The target is a DNA-deoxyinosine glycosylase from Flavobacteriaceae.

Target sequence: MKTSFQPLITNQTHSLFLGTLPSEKSLDKQQYYAHPQNKFWRLFYAVFNKTYEENYLKRIEFLQEKGFGLWDVLHTAEREGSLDTAIKNYELNDFEGLLKKYPSIKQLYFTSKQAYLWYYKHYKNNLEVALIVLASPSPANARLSYEQKLEDWKLKMKL

Starting minibinder sequence: MTDQERYKKLKKELEALLKKHEAKGKKQKVTYIKVMLEQLEESEDNPEKLKADLEMGEEYKKDFE

A model of the two together, with the target as the first chain:
Amino acid sequence: MKTSFQPLITNQTHSLFLGTLPSEKSLDKQQYYAHPQNKFWRLFYAVFNKTYEENYLKRIEFLQEKGFGLWDVLHTAEREGSLDTAIKNYELNDFEGLLKKYPSIKQLYFTSKQAYLWYYKHYKNNLEVALIVLASPSPANARLSYEQKLEDWKLKMKL
Amino acid sequence: MTDQERYKKLKKELEALLKKHEAKGKKQKVTYIKVMLEQLEESEDNPEKLKADLEMGEEYKKDFE
């Protein structure tokens, strides 16, 4: 049984990044997107044309300064292996409660197609936020090059 | 039925559902079906992922029939 992290959200957050559940490396380090081959942080900095920052806490500050937050769609789940579709016996996080607490959030950016499919299956568009699916930054997404992922993120994040 | 046969059948069914909801102007359903199709197509070369995506897609398509 694995449990997602607490959300990283402020009163200035307008957009929330959502995966399915933390990877094993992320759980080990207690950090979002900690796998060395996950491109989330490099993509985020590149979208803003900024030099990558090696220090995790400084990356969180930068992300929050730009009005972004972090969470995952699942609260708890059982997982064998690294694939999102290997997840079993899952329970979703309470997005109705979250969005009431943080009404400044207007956009949900899914870093996984599976995260989007589970979210929409449960909530549809009932919570009045924009739902946007990004090219997955996970190493499991070997179909797209880094440059293709960055092009997708720049297009969809509309800076 | 083999997973390859299931893949071809589900893909065809989702494509038909996509056309149906496009014709009705159901933009949110159209977007969802497109994401299901993209995920299914991405799983074609990974047997374990394909089996899981087939199981999910065969169940979830029922919301759009």

All structures and binding changes here come from a computational model that judges predicted interfaces, and none is measured.

What happens when the first step introduces T31N and Y32F in the binder's second helix? The pair is favored by the calculation and is carried forward in the parent sequence, the best design so far. T31 only grazes target Y116, whereas N31 hydrogen-bonds to it. F32 gives up the tyrosine's hydrogen bond to the backbone of target L117 but still lies against Y116, L117 and Y120, suggesting that the ring matters more than the hydroxyl. Binder Q28 loses its hydrogen bond to target Y120, and binder M56 its contact with target Q114. Neither mutation can be credited alone.

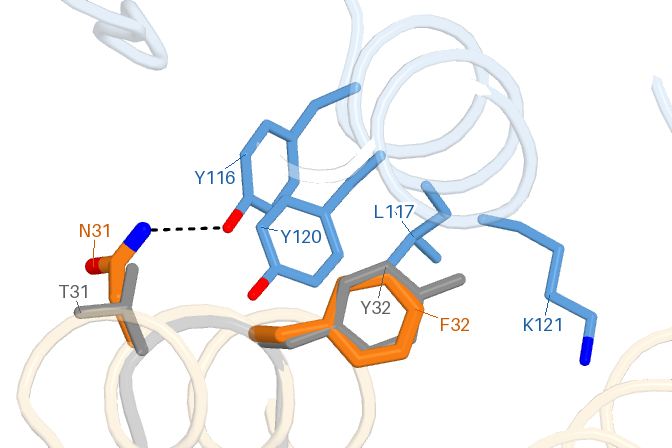
T31N and Y32F near target Y116, L117, Y120 and K121, with old side chains gray, new ones orange and target residues blue. Here and below, any dashes link polar atoms that lie close in one sampled model; some don't hold up in repeat predictions, and the text doesn't count them.

How does the design respond to F32Y with V35R? It is predicted to bind far worse, and no reliable pose emerges. The starting design accommodates tyrosine at 32, so suspicion falls on V35R. Valine nestles against target K113, Y116 and L117, where a long, positive arginine would probably be crowded and repelled by the lysine.

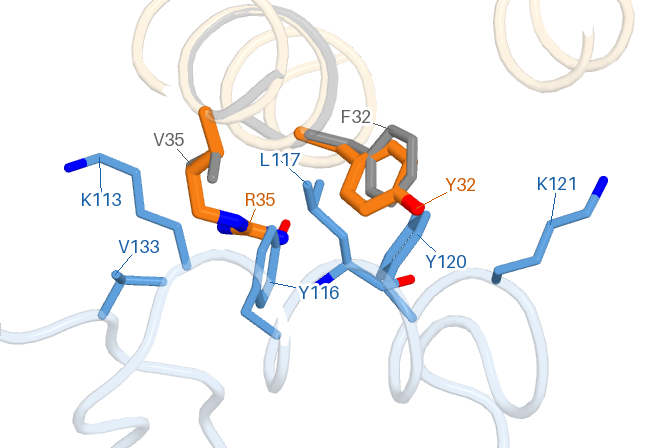
F32Y and V35R, laid onto the parent's pose, near target K113, Y116, L117 and Y120.

What do Y60F and D63N do in the third helix? The calculation strongly disfavors them. F60 rests against target K121 as the tyrosine does, but neutral N63 loses the aspartate's salt bridge to that lysine and finds no lasting partner. Binder E59 pairs with K121 instead. The lost bridge is a plausible cause, though the missing hydroxyl at 60 may contribute.

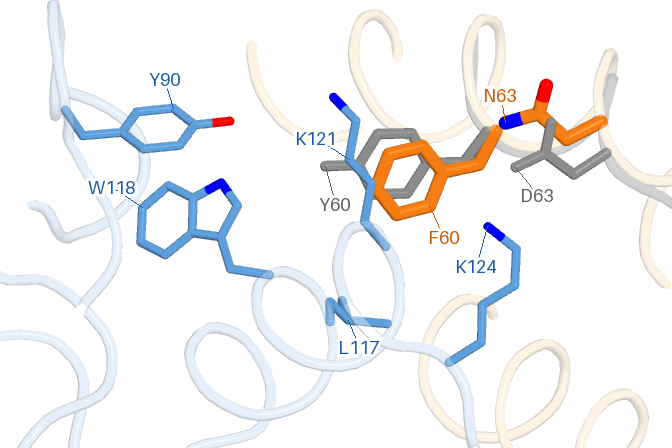
Y60F and D63N near target L117, W118 and K121.

How do Q28M and Q39E fare together? Predicted binding is much worse. M28 keeps the glutamine's contacts with target Y120 and N125 and also reaches L131. E39 lies against target K113 and L117, but loses Q39's hydrogen bonds to Q114 and its backbone. Unlike glutamine, a charged glutamate cannot donate a hydrogen bond, which may explain the decline.

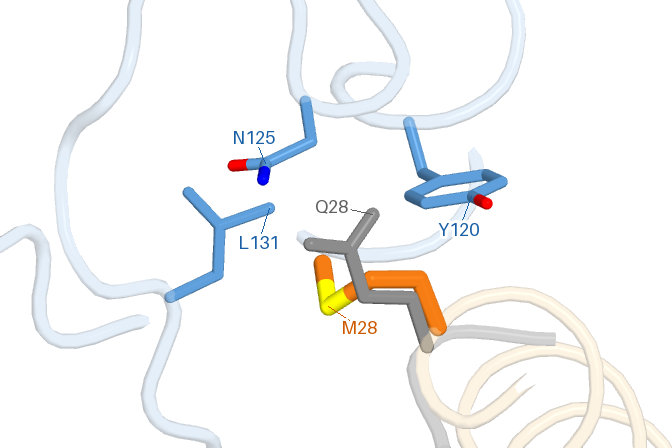
Q28M near target Y120, N125 and L131.

What follows from Q39P and A52P? This step is heavily disfavored, and the model cannot place the binder with confidence. In the parent sequence, Q39 bonds to target Q114 and A52 sits against target T85. Both are in helices, and proline lacks the backbone NH that a helix relies on, so the mutations may distort both binding helices.

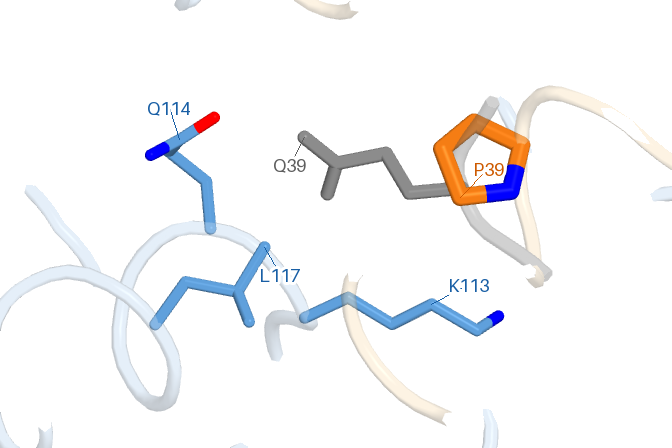
Q39P, laid onto the parent's pose, near target K113, Q114 and L117.

Where does F32D with E42I lead? The variant is predicted to bind far worse. D32 hydrogen-bonds to target Y116 and N125, but the ring's packing against Y116, L117 and Y120 is gone. I42 loses the glutamate's salt bridge to target K113 and its contact with R143. The pose shifts, bringing binder Q28 and V35 onto target L131 and V133, respectively, and breaking the bond from binder N31 to target Y116. A charge on a nonpolar patch and a nonpolar group beside positive charges both look like mismatches.

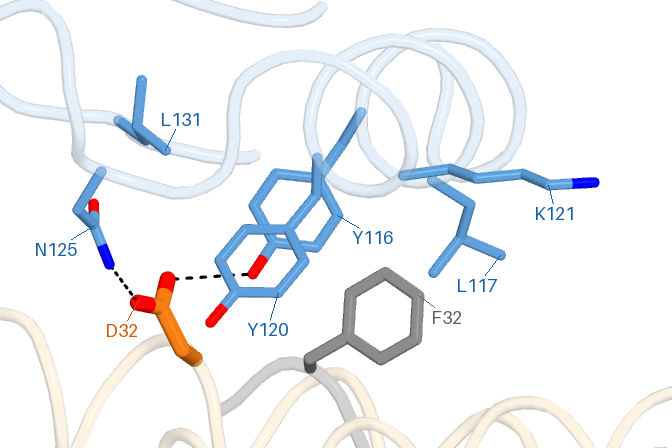
F32D near target Y116, L117, Y120 and N125.

What does the model make of N31R and Q39H? It disfavors the pair. R31 leaves target Y116 to lie against L131 and bond to its backbone. H39 still hydrogen-bonds to target Q114, though no longer to its backbone. Binder M56 and F64 gain contacts, while binder Q28 and A52 slip off target Y120 and T85, respectively. The new contacts apparently fail to repay the lost ones.

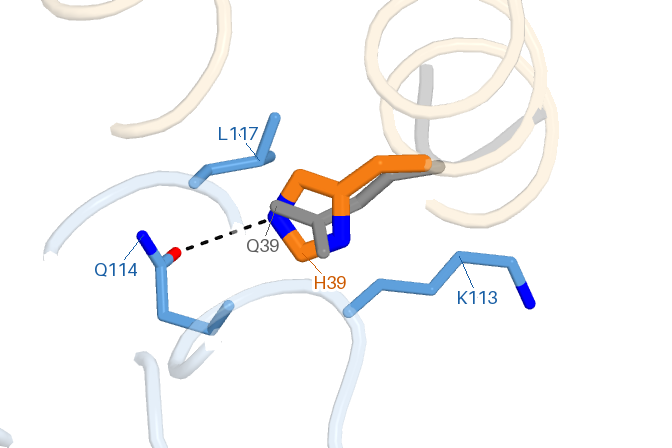
Q39H near target K113, Q114 and L117.

What is the effect of M36A with Q39K? The calculation disfavors them by a wide margin. M36 covers target L117, which the short alanine hardly reaches, and binder M56 also loses touch with that leucine. K39 contacts target K113, Q114 and L117 and keeps a hydrogen bond to Q114, though not the one to its backbone. Poorer burial of L117 is a reasonable explanation, but this step cannot separate the mutations.

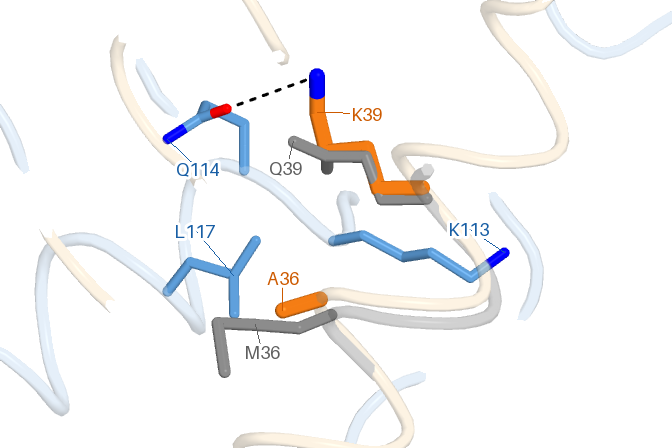
M36A and Q39K near target K113, Q114 and L117.

How does Q39D perform alongside E48H, in the third helix? Binding is predicted to be far worse. D39 touches target K113 and L117 but, like glutamate, makes no hydrogen bond to Q114. Position 48 merely trades a faint contact with target L83 for one with T85, so the aspartate is the likelier cause.

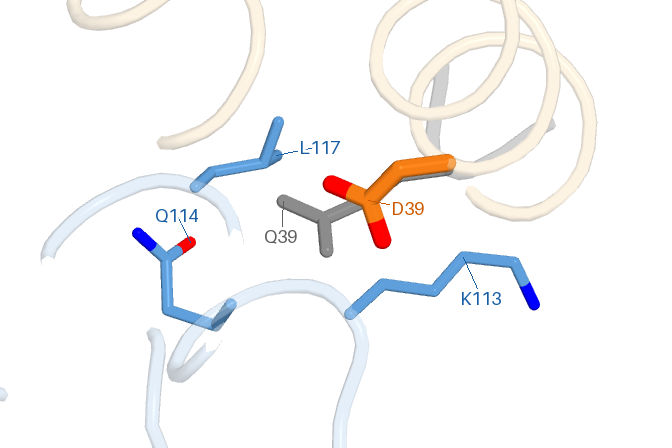
Q39D near target K113, Q114 and L117.

What comes of V35A and A52Q? The design is predicted to bind worse. A35 retains target K113 and Y116 but falls short of L117. Binder N31 loses its bond to target Y116, and binder Q39 loses both target K113 and the Q114 backbone. Gains include a hydrogen bond from Q52 to the backbone of target T85 and a salt bridge from binder E38 to target K113. These seem not to offset a looser center.

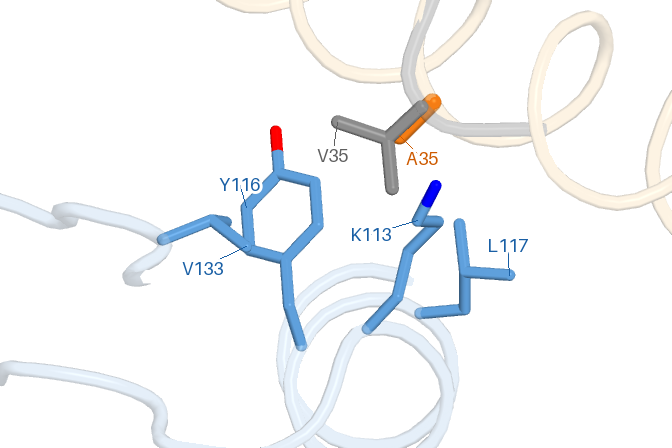
V35A near target K113, Y116, L117 and V133.

What if Q39D is paired with E48S? This too is strongly disfavored. D39 now only brushes target K113, Q114 and L117, and S48 is as peripheral as the glutamate it replaces. A similar result with different partners at 48 strengthens the inference that aspartate does not suit position 39.

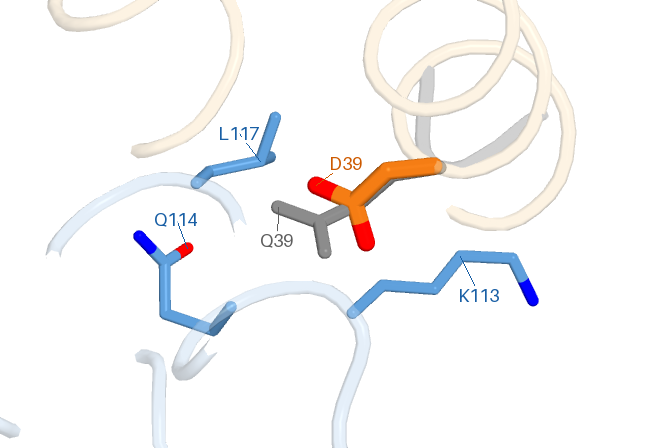
Q39D near target K113, Q114 and L117.

And Q39K with K49A? Predicted binding is essentially unchanged, and the parent sequence stays. K39 lies against target K113 and Q114 and keeps a hydrogen bond to Q114, while position 49 scarcely meets the target before or after. Lysine thus seems tolerable at 39, which points to M36A as the main problem in the earlier pairing.

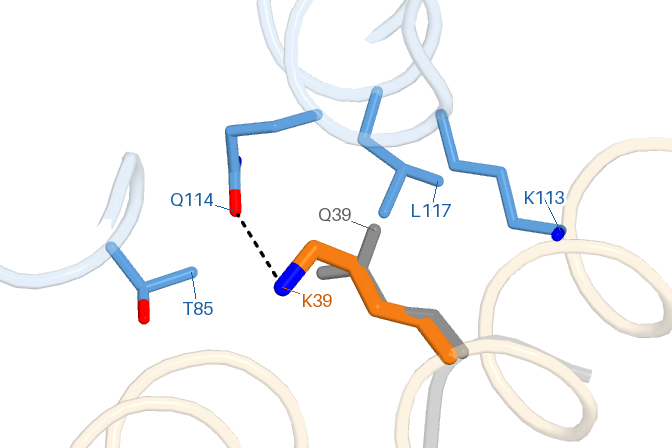
Q39K near target K113, Q114 and L117.

How are E38Q and M56V received? The calculation finds them much less favorable. Q38 still lies against target K113 but lacks the complementary charge. V56 loses the methionine's contact with target L117 and only skims Q114. Binder E42 and E48 gain packing on target K113 and L83, respectively. Weaker electrostatic attraction or valine's short reach could each be responsible.

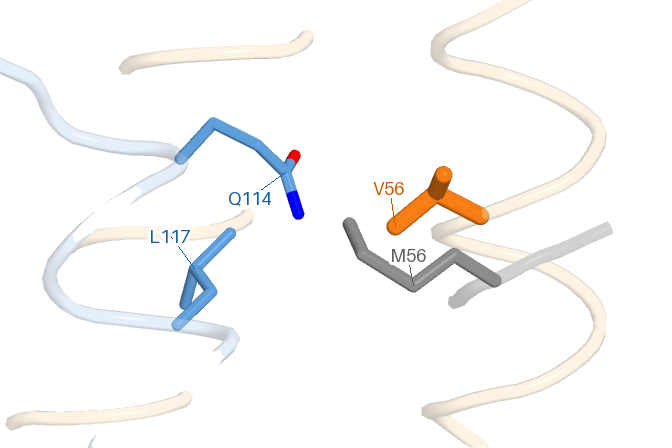
M56V near target Q114 and L117.

What results from Q28H with M56Q? The design is predicted to bind better, and both mutations join the parent sequence. H28 keeps the contacts with target Y120 and N125 and adds a hydrogen bond to N125. Q56 exchanges packing on target L117 for a hydrogen bond to Q114. Position 56 may therefore need enough length to engage a partner, whether polar or nonpolar. How the gain divides between the mutations is unknown.

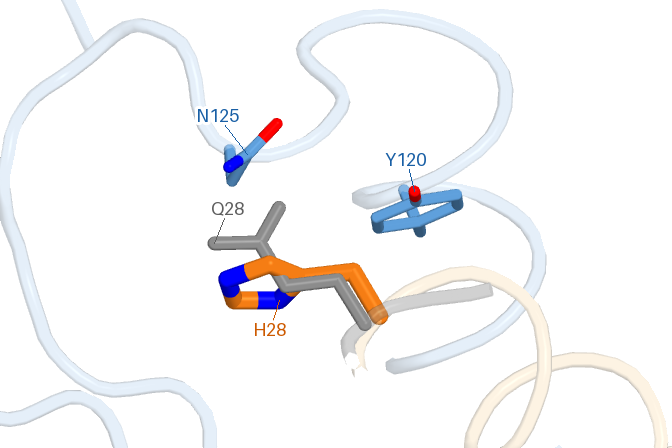
Q28H near target Y120 and N125.

How do K29P and K49A compare with this parent sequence? The prediction is about the same, and they are not kept. Position 29 only grazes target Y120 with either residue. A49 gives up the lysine's packing on target L83, apparently at little cost. The contacts do not explain why this helical position tolerates proline.

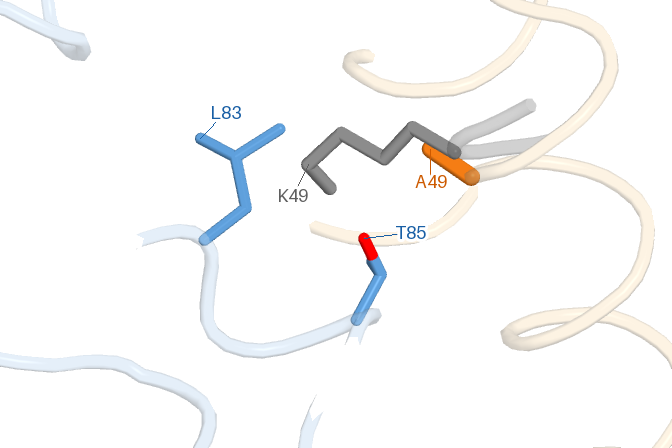
K49A near target L83 and T85.

What happens with N31K and E38R? They are sharply disfavored, leaving no dependable pose. The mutations replace the asparagine that bonds to target Y116 and reverse the charge beside target K113. Repulsion from that lysine is plausible, although N31K may share the blame.

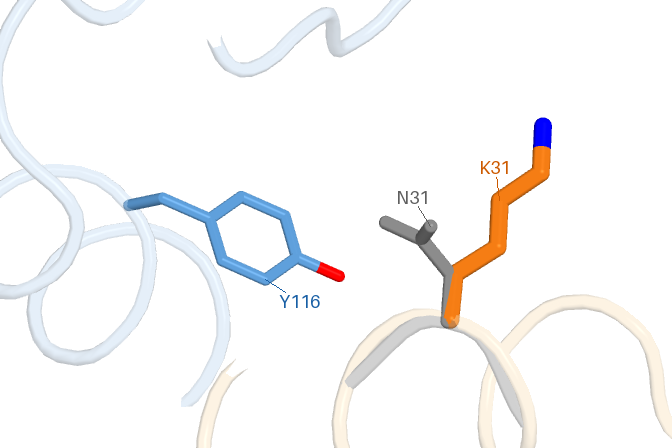
N31K, laid onto the parent's pose, near target Y116.

What about K29A with V35I? Predicted binding hardly moves, so the parent sequence is retained. A29 remains at the fringe of target Y120. I35 preserves the valine's contacts with target K113, Y116 and L117 and also reaches V133. The site appears to accept a slightly larger nonpolar group without rewarding it.

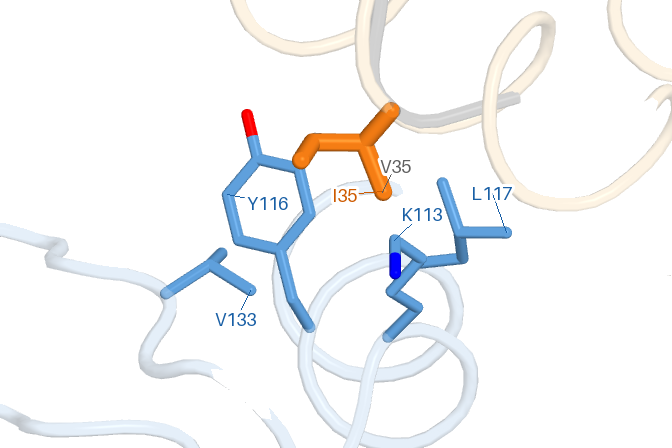
V35I near target K113, Y116, L117 and V133.

The best design overall carries Q28H, T31N, Y32F and M56Q. It has a confidently modelled interface and is predicted to bind far better than the starting design.

Final sequence: MTDQERYKKLKKELEALLKKHEAKGKKHKVNFIKVMLEQLEESEDNPEKLKADLEQGEEYKKDFE

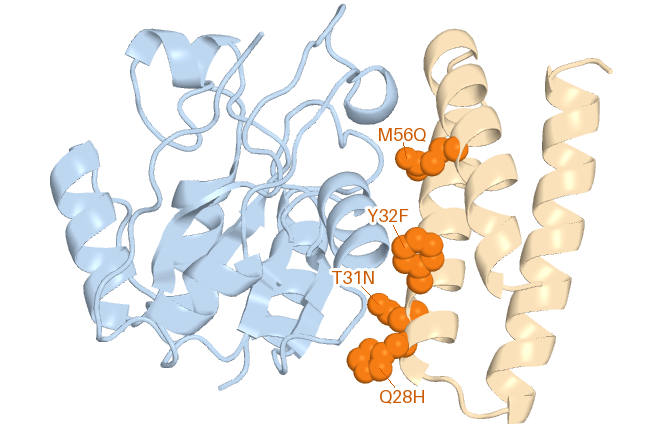
The final complex, with the target pale blue, the binder pale orange and side chains that differ from the start as orange spheres.

The predictions favor a binder that covers the target's helical patch of Y116, L117 and Y120 with nonpolar side chains: an aromatic ring at 32, valine or isoleucine at 35, and methionine at 36. Around that core they favor hydrogen bonds, from binder H28 to target N125, from binder N31 to target Y116, and from binder Q39 and Q56 to target Q114. They also favor acids facing the target's positive charges, with binder E38 and E42 at K113, binder E42 and D45 at R143, and binder D63 at K121. Binder positions 29 and 49 appear forgiving.

Since mutations come in pairs, the cautions are inferences. The calculation disfavors designs that shrink the nonpolar core or put a charge in it, place an acid at 39, remove the acids at 38, 42 or 63, put long basic residues at 31 or valine at 56, or introduce prolines at 39 and 52.